Scientist: A proline in a helix, with leucines and alanines nearby, marks this site on a DUF3052 domain-containing protein from the Terrabacteria group.

The target sequence is: MADAWKKLMLHKAKRPLALNVPGGDYEKLLGSLPEGSVVETEPTGENGAYDFVHLFVTSVAELEEKGPLALAAIQHDGVLWFSYPKKTSKIKTDINRDAGWKIVRAAGYEAVTQVAIDETWSALRFRPASAIPTLTRSFTND

The starting nanobody, numbered sequentially along its chain, is: QVQLQESGGGLVQPGGSLRLSCAASGTIKDLYFMGWYRQAPGKERELVASIFGEGGTFYAESVEGRFTISRDNVKNTLYLQMNSLKPEDTAMYYCRDLVRQSWGQGTQVTVSS

Predicted structure:
């Protein structure tokens, strides 16, 4: 709610990319952006060009279609978020914190943190498995 | 810019096999993230298989165990080996460069009942 971009670590990003944003306006969705932030919405076609990527999806099918775009865009161990509808949002979905992530895990990533963006959207952060300290890997998934 | 050209589609009986090819023009060393998608008439396009930069692969549940994605960097070609084909595999199949978001024109696969 307040300070959504802080929970997302957006203020630390040098080149953020937001994909498939509900309503098409990331600043409006978050309520605000960090001062001076410019968030791109179309990837440049270069592998690993972004240190922050946030993709919104409403289904496993949509994640499988669009997730590879996010995975190609994010630099190694950049801040990678996937957002999906909360159960309380009334948006139909087959994704939750624990289900639907096979394609992301196949790319070598594991979930590490979940935050709420607003009353509709959760965000789940993924990191390369090789970058995750062994002590925190299973305890960061709520 | 990469241009992609699929081939290898056709008519096949259930239980048969086909090998799709996707020839890439341009700089193949930048084709780290590639995928095969398909679209049946009246349905949304869906991911079939993808291959990621360090060699990890993903398969849709409907094709896992039957289809194999691979690439040949010398020939600049992506492949989809399709075995044990079923009527529900009938679709237009597209190759995609995920980094550049480029699509091929598609190749038709028809599995007769």
């Amino acid at each position: 709610m307040a300070d959504a971009w802080k929970k997302l670590m957006l203020h630390k990003a040098k080149r953020p990319l937001a994909l498939n944003v509900p309503g098409g306006d990331y600043e409006k969705l978050l309520g605000s952006l960090p001062e001076g932030s410019v968030v791109e919405t179309e990837p440049t076609g270069e592998n690993g060009a972004y240190d922050f990527v946030h993709l919104f999806v409403t289904s496993v099918a949509e994640l499988e279609e669009k997730g590879p775009l996010a995975l190609a865009a994010i630099q190694h161990d950049g801040v990678l978020w996937f957002s999906y509808p909360k159960k309380t949002s009334k948006i139909k979905t087959d994704i939750n914190r624990d289900a639907g992530w096979k394609i992301v895990r196949a790319a070598g990533y594991e979930a590490v943190t979940q935050v709420a963006i607003d009353e509709t959207w959760s965000a789940l952060r993924f990191r390369p498995a090789s970058a995750i300290p062994t002590l925190t890997r299973s305890f960061t998934n709520d | 810019q990469v241009q992609l050209q699929e081939s290898g589609g056709g008519l096949v009986q259930p239980g048969g096999s086909l090998r799709l090819s996707c020839a890439a023009s341009g700089t193949i060393k930048d084709l780290y993230f590639m995928g095969w998608y398909r679209q049946a008439p009246g349905k949304e396009r869906e991911l079939v298989a993808s291959i990621f930069g360090e060699g990890g692969t993903f398969y849709a549940e409907s094709v896992e165990g039957r289809f194999t994605i691979s690439r040949d960097n010398v020939k600049n070609t992506l492949y989809l080996q399709m075995n044990s084909l079923k009527p529900e595999d009938t679709a237009m199949y597209y190759c995609r460069d995920l980094v550049r978001q480029s699509w091929g024109q598609g190749t038709q696969v028809t599995v007769s009942s």

How do they meet?

Colleague: All structures and binding effects here are computed predictions, not measurements. That proline, target P68, lies against binder F52 in CDR2 and L98 in CDR3. Binder F33 in CDR1 and F58 in CDR2 also meet the target's helices, while binder V99 rests on the target loop from G45 to N47.

Scientist: What does the binder mutation Y59K do?

Colleague: It ranks about the same, so the start remains the running best. This CDR2 tyrosine only grazes target K102. Lysine finds no lasting partner, and the salt bridge from binder E64 to target K102 disappears, suggesting that it is dispensable.

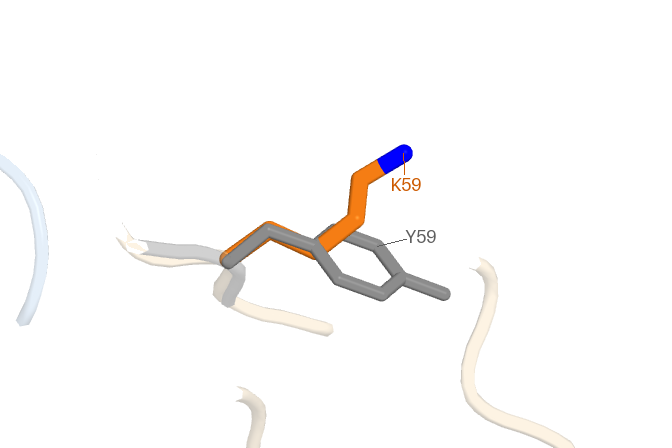
Y59K, with the old side chain gray and the new orange; target residues, blue in close-ups, are too distant to appear here. Each close-up shows one of several predicted models, with close polar atoms joined by dashes; only those that persist from model to model count as bonds in the text.

Scientist: And Y32W with F33Q, in CDR1?

Colleague: Computed binding holds level, and neither is kept. Tryptophan rests against target N47, which tyrosine only brushes. Glutamine gives up phenylalanine's contact with target L71 but keeps A72 and hydrogen-bonds to N47, perhaps an even trade.

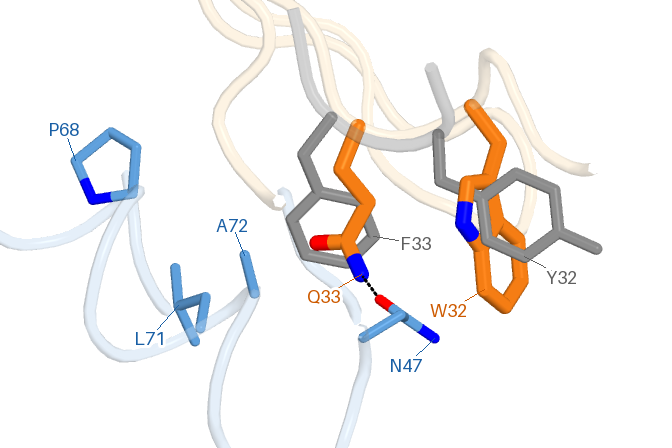
Y32W and F33Q beside target N47, P68, L71 and A72.

Scientist: What about F52V?

Colleague: That mutant ranks worse. Phenylalanine spans a hydrophobic patch of target P68, L71, I103 and A107, whereas valine reaches only A107 and seems too short. Binder L47 also loses target E64.

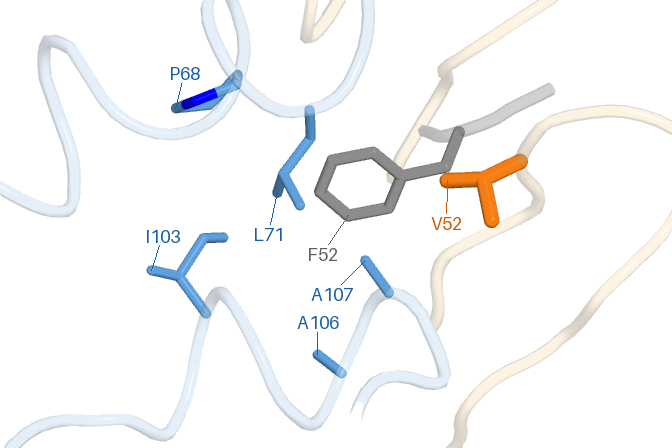
F52V among target P68, L71, I103 and A107.

Scientist: And Y32W alone?

Colleague: The ranking is essentially unchanged. Tyrosine's faint touch on target N47 gives way to no stable contact, so the larger ring appears to add nothing.

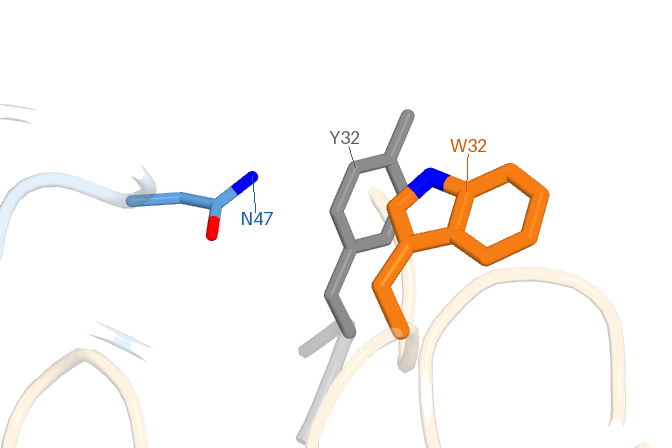
Y32W near target N47.

Scientist: How about F52W with F58A?

Colleague: Computed binding goes down sharply. The original rings cover target P68, L71 and A107 on one side and E64, K102 and A106 on the other, sharing I103. The mutant cannot be placed reliably on the target, and neither mutation can be blamed alone.

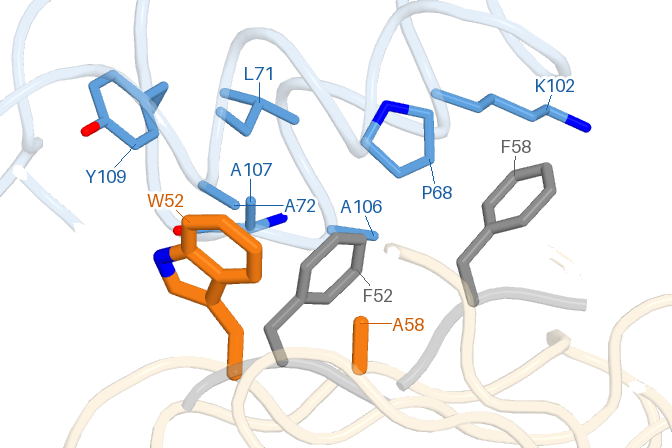
F52W and F58A with target P68, L71, K102, A106 and A107.

Scientist: F33L with F52M?

Colleague: This pair ranks far worse. It removes both rings that meet target L71, which may undermine the hydrophobic contact, but the modelled arrangement is too uncertain to say what the replacements touch.

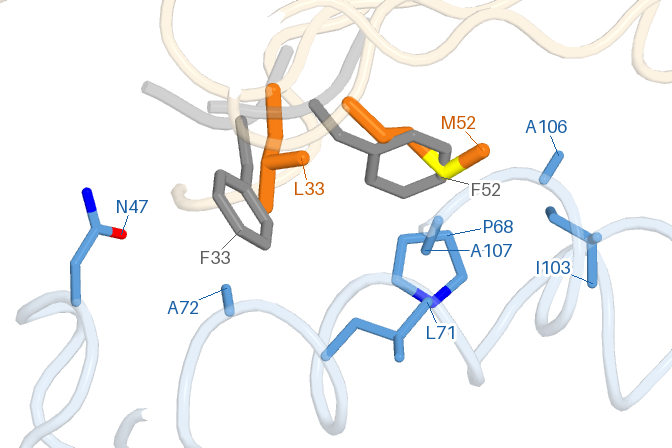
F33L and F52M with target P68, L71, A72 and I103.

Scientist: What happens with G55S?

Colleague: It ranks better and becomes the running best. Neither residue makes lasting contact with the target, so contacts don't explain the gain. Serine is less flexible than glycine and might steady CDR2.

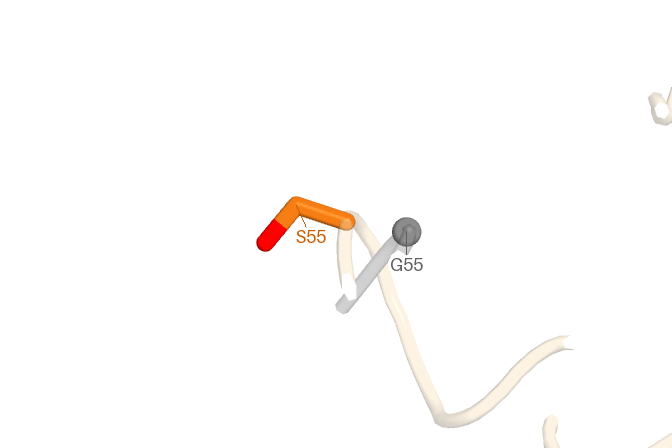
G55S, with no target residue close enough to show.

Scientist: With S55 in place, what does F58W do?

Colleague: Computed binding goes down steeply. Tryptophan retains phenylalanine's contacts with target E64, I103 and A106 but loses K102. Binder L47 also leaves target E64, while binder V99 gains target A72. The bulkier ring may fit this surface poorly.

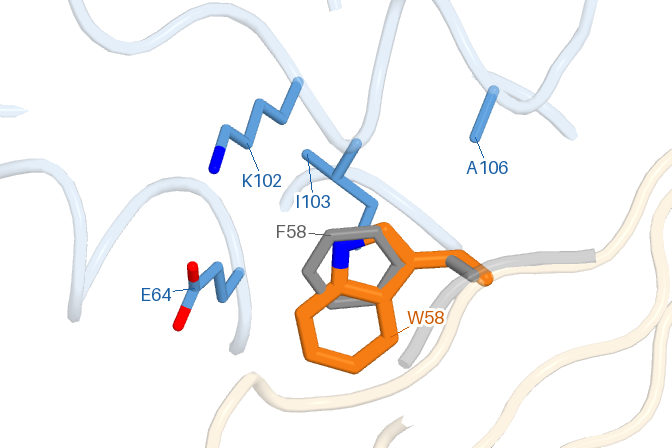
F58W against target E64, K102, I103 and A106.

Scientist: And F52D?

Colleague: It ranks far worse, with no trustworthy placement on the target. A short, charged aspartate is costly to bury and probably cannot replace a ring against target P68, L71, I103 and A107.

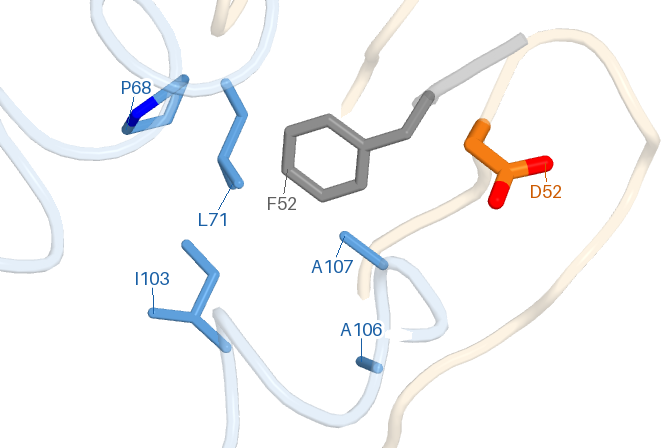
F52D with target P68, L71, I103 and A107.

Scientist: What about Y32S with R100L?

Colleague: Computed binding goes up, and both join G55S in the running best. Binder position 32 has no stable contact before or after. In CDR3, leucine settles against target G45, which arginine only skims. A nonpolar side chain may suit the exposed backbone at this glycine, though the two mutations' effects aren't separated.

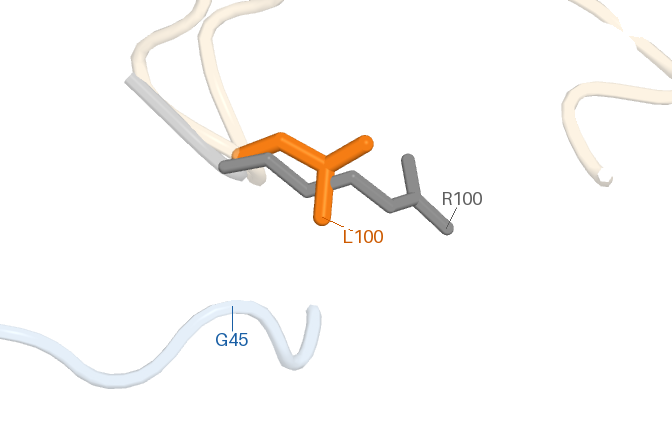
R100L beside target G45.

Scientist: K29S?

Colleague: The ranking hardly moves, and the mutation is not kept. Neither lysine nor serine engages the target from this CDR1 position.

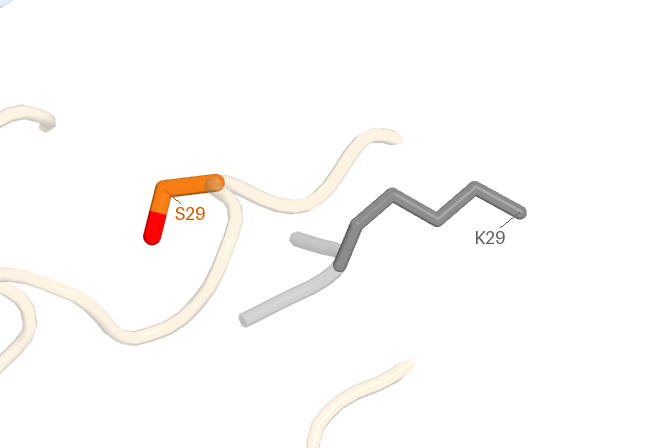
K29S, with the old binder overlaid on the new pose and no target residue nearby.

Scientist: How does F33L fare with L98I?

Colleague: The mutant ranks worse. In the running best, binder F33 touches target N47, L71 and A72; leucine keeps only A72. Binder L98 touches target P68 and L69; isoleucine keeps only P68. Binder Y37 also loses target E65, and binder R96 loses target L69. Either mutation could be responsible.

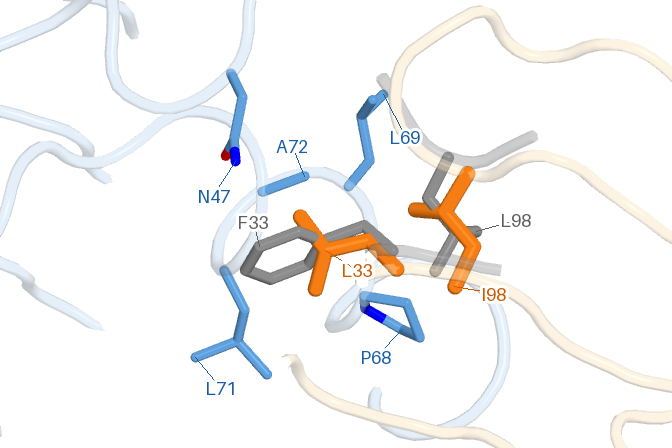
F33L and L98I with target N47, P68, L69, L71 and A72.

Scientist: And F33S?

Colleague: Computed binding goes down a long way. Serine hydrogen-bonds to target N47 but abandons L71 and A72, and binder R96 and L98 lose target L69. The earlier glutamine, alongside Y32W, also bonds to N47 yet still reaches A72, so reach may matter here.

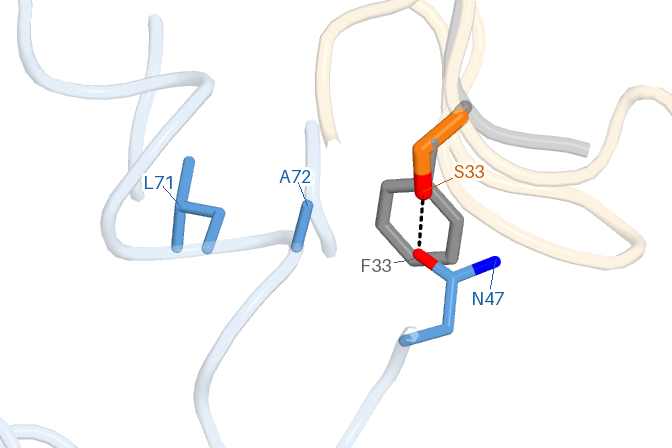
F33S near target N47, L71 and A72.

Scientist: What does F52M do by itself?

Colleague: It ranks about level, so F52 stays. Methionine keeps target P68, I103 and A107 and trades L71 for A106, while binder R96 gains a salt bridge to target E65 as binder Y37 lets go. A long hydrophobic chain apparently suffices. That points to F33L, or the combination, in the earlier pair's drop, although the running best has since changed.

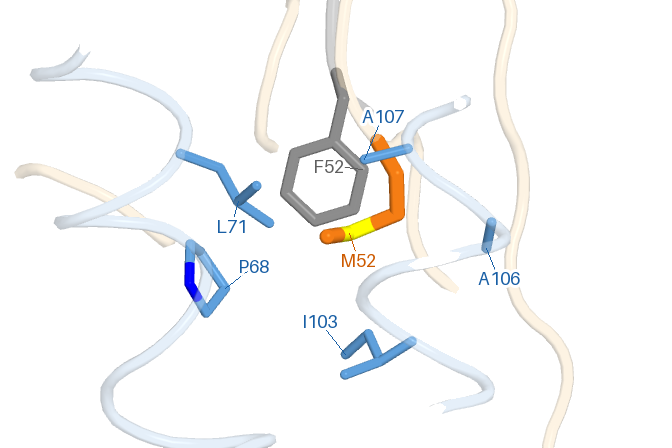
F52M among target P68, L71, I103, A106 and A107.

Scientist: And F58D?

Colleague: Computed binding goes down. Aspartate forms a salt bridge with target K102 but loses the ring's contacts with target E64, I103 and A106, and the binder shifts. The charge pair seems not to repay the lost packing.

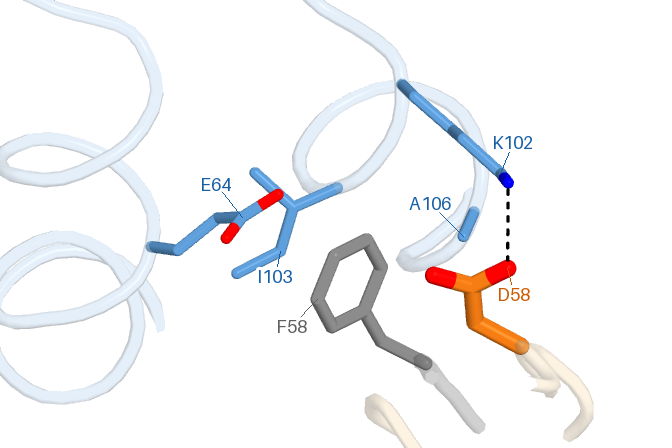
F58D with target E64, K102, I103 and A106.

Scientist: What about F58L with V99Y?

Colleague: Together they rank far worse. Tyrosine extends beyond valine's footprint to target P43, L69, A72 and A73, and hydrogen-bonds to the backbone of T44, G45 and E46. Leucine keeps target K102 and I103 but loses E64 and A106, while binder Y37 and L47 lose target E65 and E64, respectively. The losses may outweigh the gains, but neither mutation is isolated.

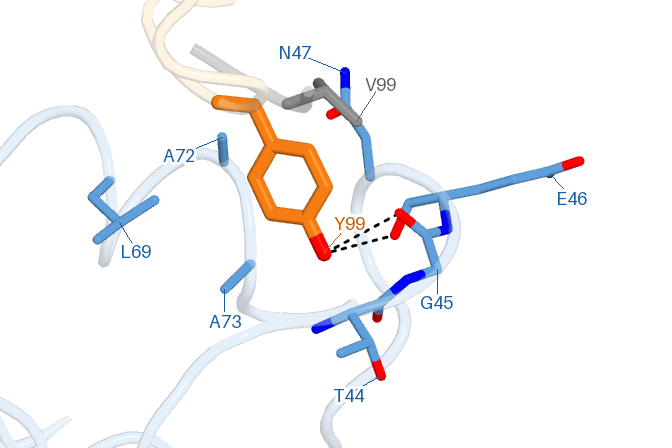
V99Y beside target T44 to N47, L69, A72 and A73.

Scientist: How does L98M fare?

Colleague: Computed binding goes down markedly. Methionine keeps target P68 but loses leucine's contact with target L69, which binder R96 loses too. Hydrophobicity alone appears insufficient here.

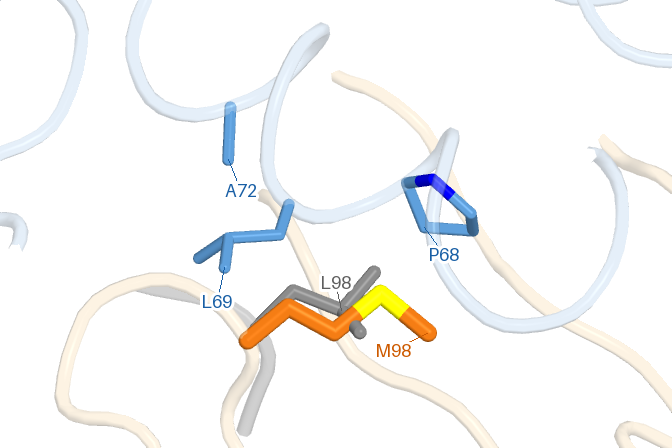
L98M with target P68, L69 and A72.

Scientist: And L98F?

Colleague: It ranks far better and becomes the running best. Like leucine, phenylalanine touches target P68 and L69, and its broad, rigid ring may cover them more snugly. Binder Y37 moves its hydrogen bond from the backbone of target E65 to that of target E64, and binder R96 now bonds to the E65 backbone.

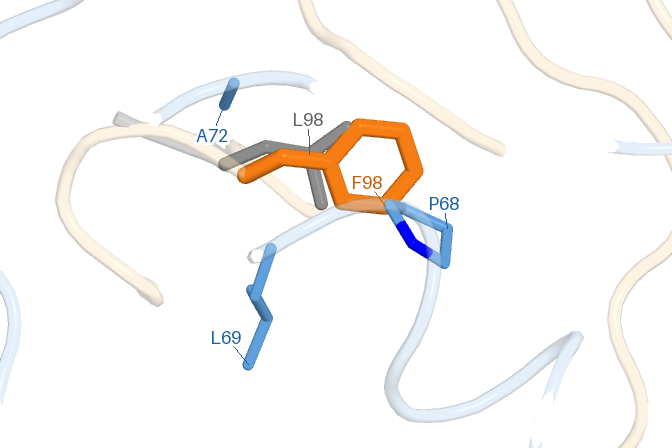
L98F with target P68, L69 and A72.

Scientist: Which design is best overall?

Colleague: The one carrying Y32S, G55S, L98F and R100L. It ranks far better than the start, with a confidently predicted interface.

Its sequence is: QVQLQESGGGLVQPGGSLRLSCAASGTIKDLSFMGWYRQAPGKERELVASIFGESGTFYAESVEGRFTISRDNVKNTLYLQMNSLKPEDTAMYYCRDFVLQSWGQGTQVTVSS

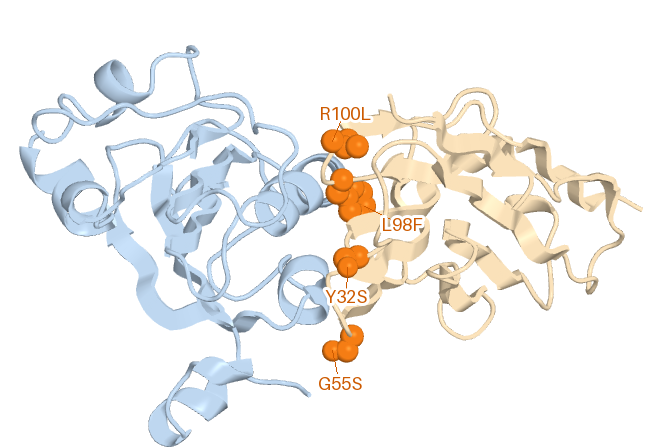
The whole final complex, with the target pale blue, the binder pale orange and the mutated side chains as orange spheres.

Scientist: So what does this target want from a binder?

Colleague: The predictions favor well-fitted hydrophobic side chains at binder positions 33, 52, 58 and 98, against the target's helices. Position 98 does best with phenylalanine covering target P68 and L69. Position 52 takes phenylalanine or methionine, long enough to join target P68 to I103 and A107. Position 58 prefers phenylalanine to tryptophan or aspartate, and position 33 suits phenylalanine, with glutamine tolerated alongside W32.

Around that core, they favor S55 and the pairing of S32 with L100, with binder Y37 and R96 bonding to target backbone in the best design. They argue against valine or aspartate at 52, serine at 33 and methionine at 98, and against giving up much hydrophobic packing to gain a hydrogen bond or salt bridge.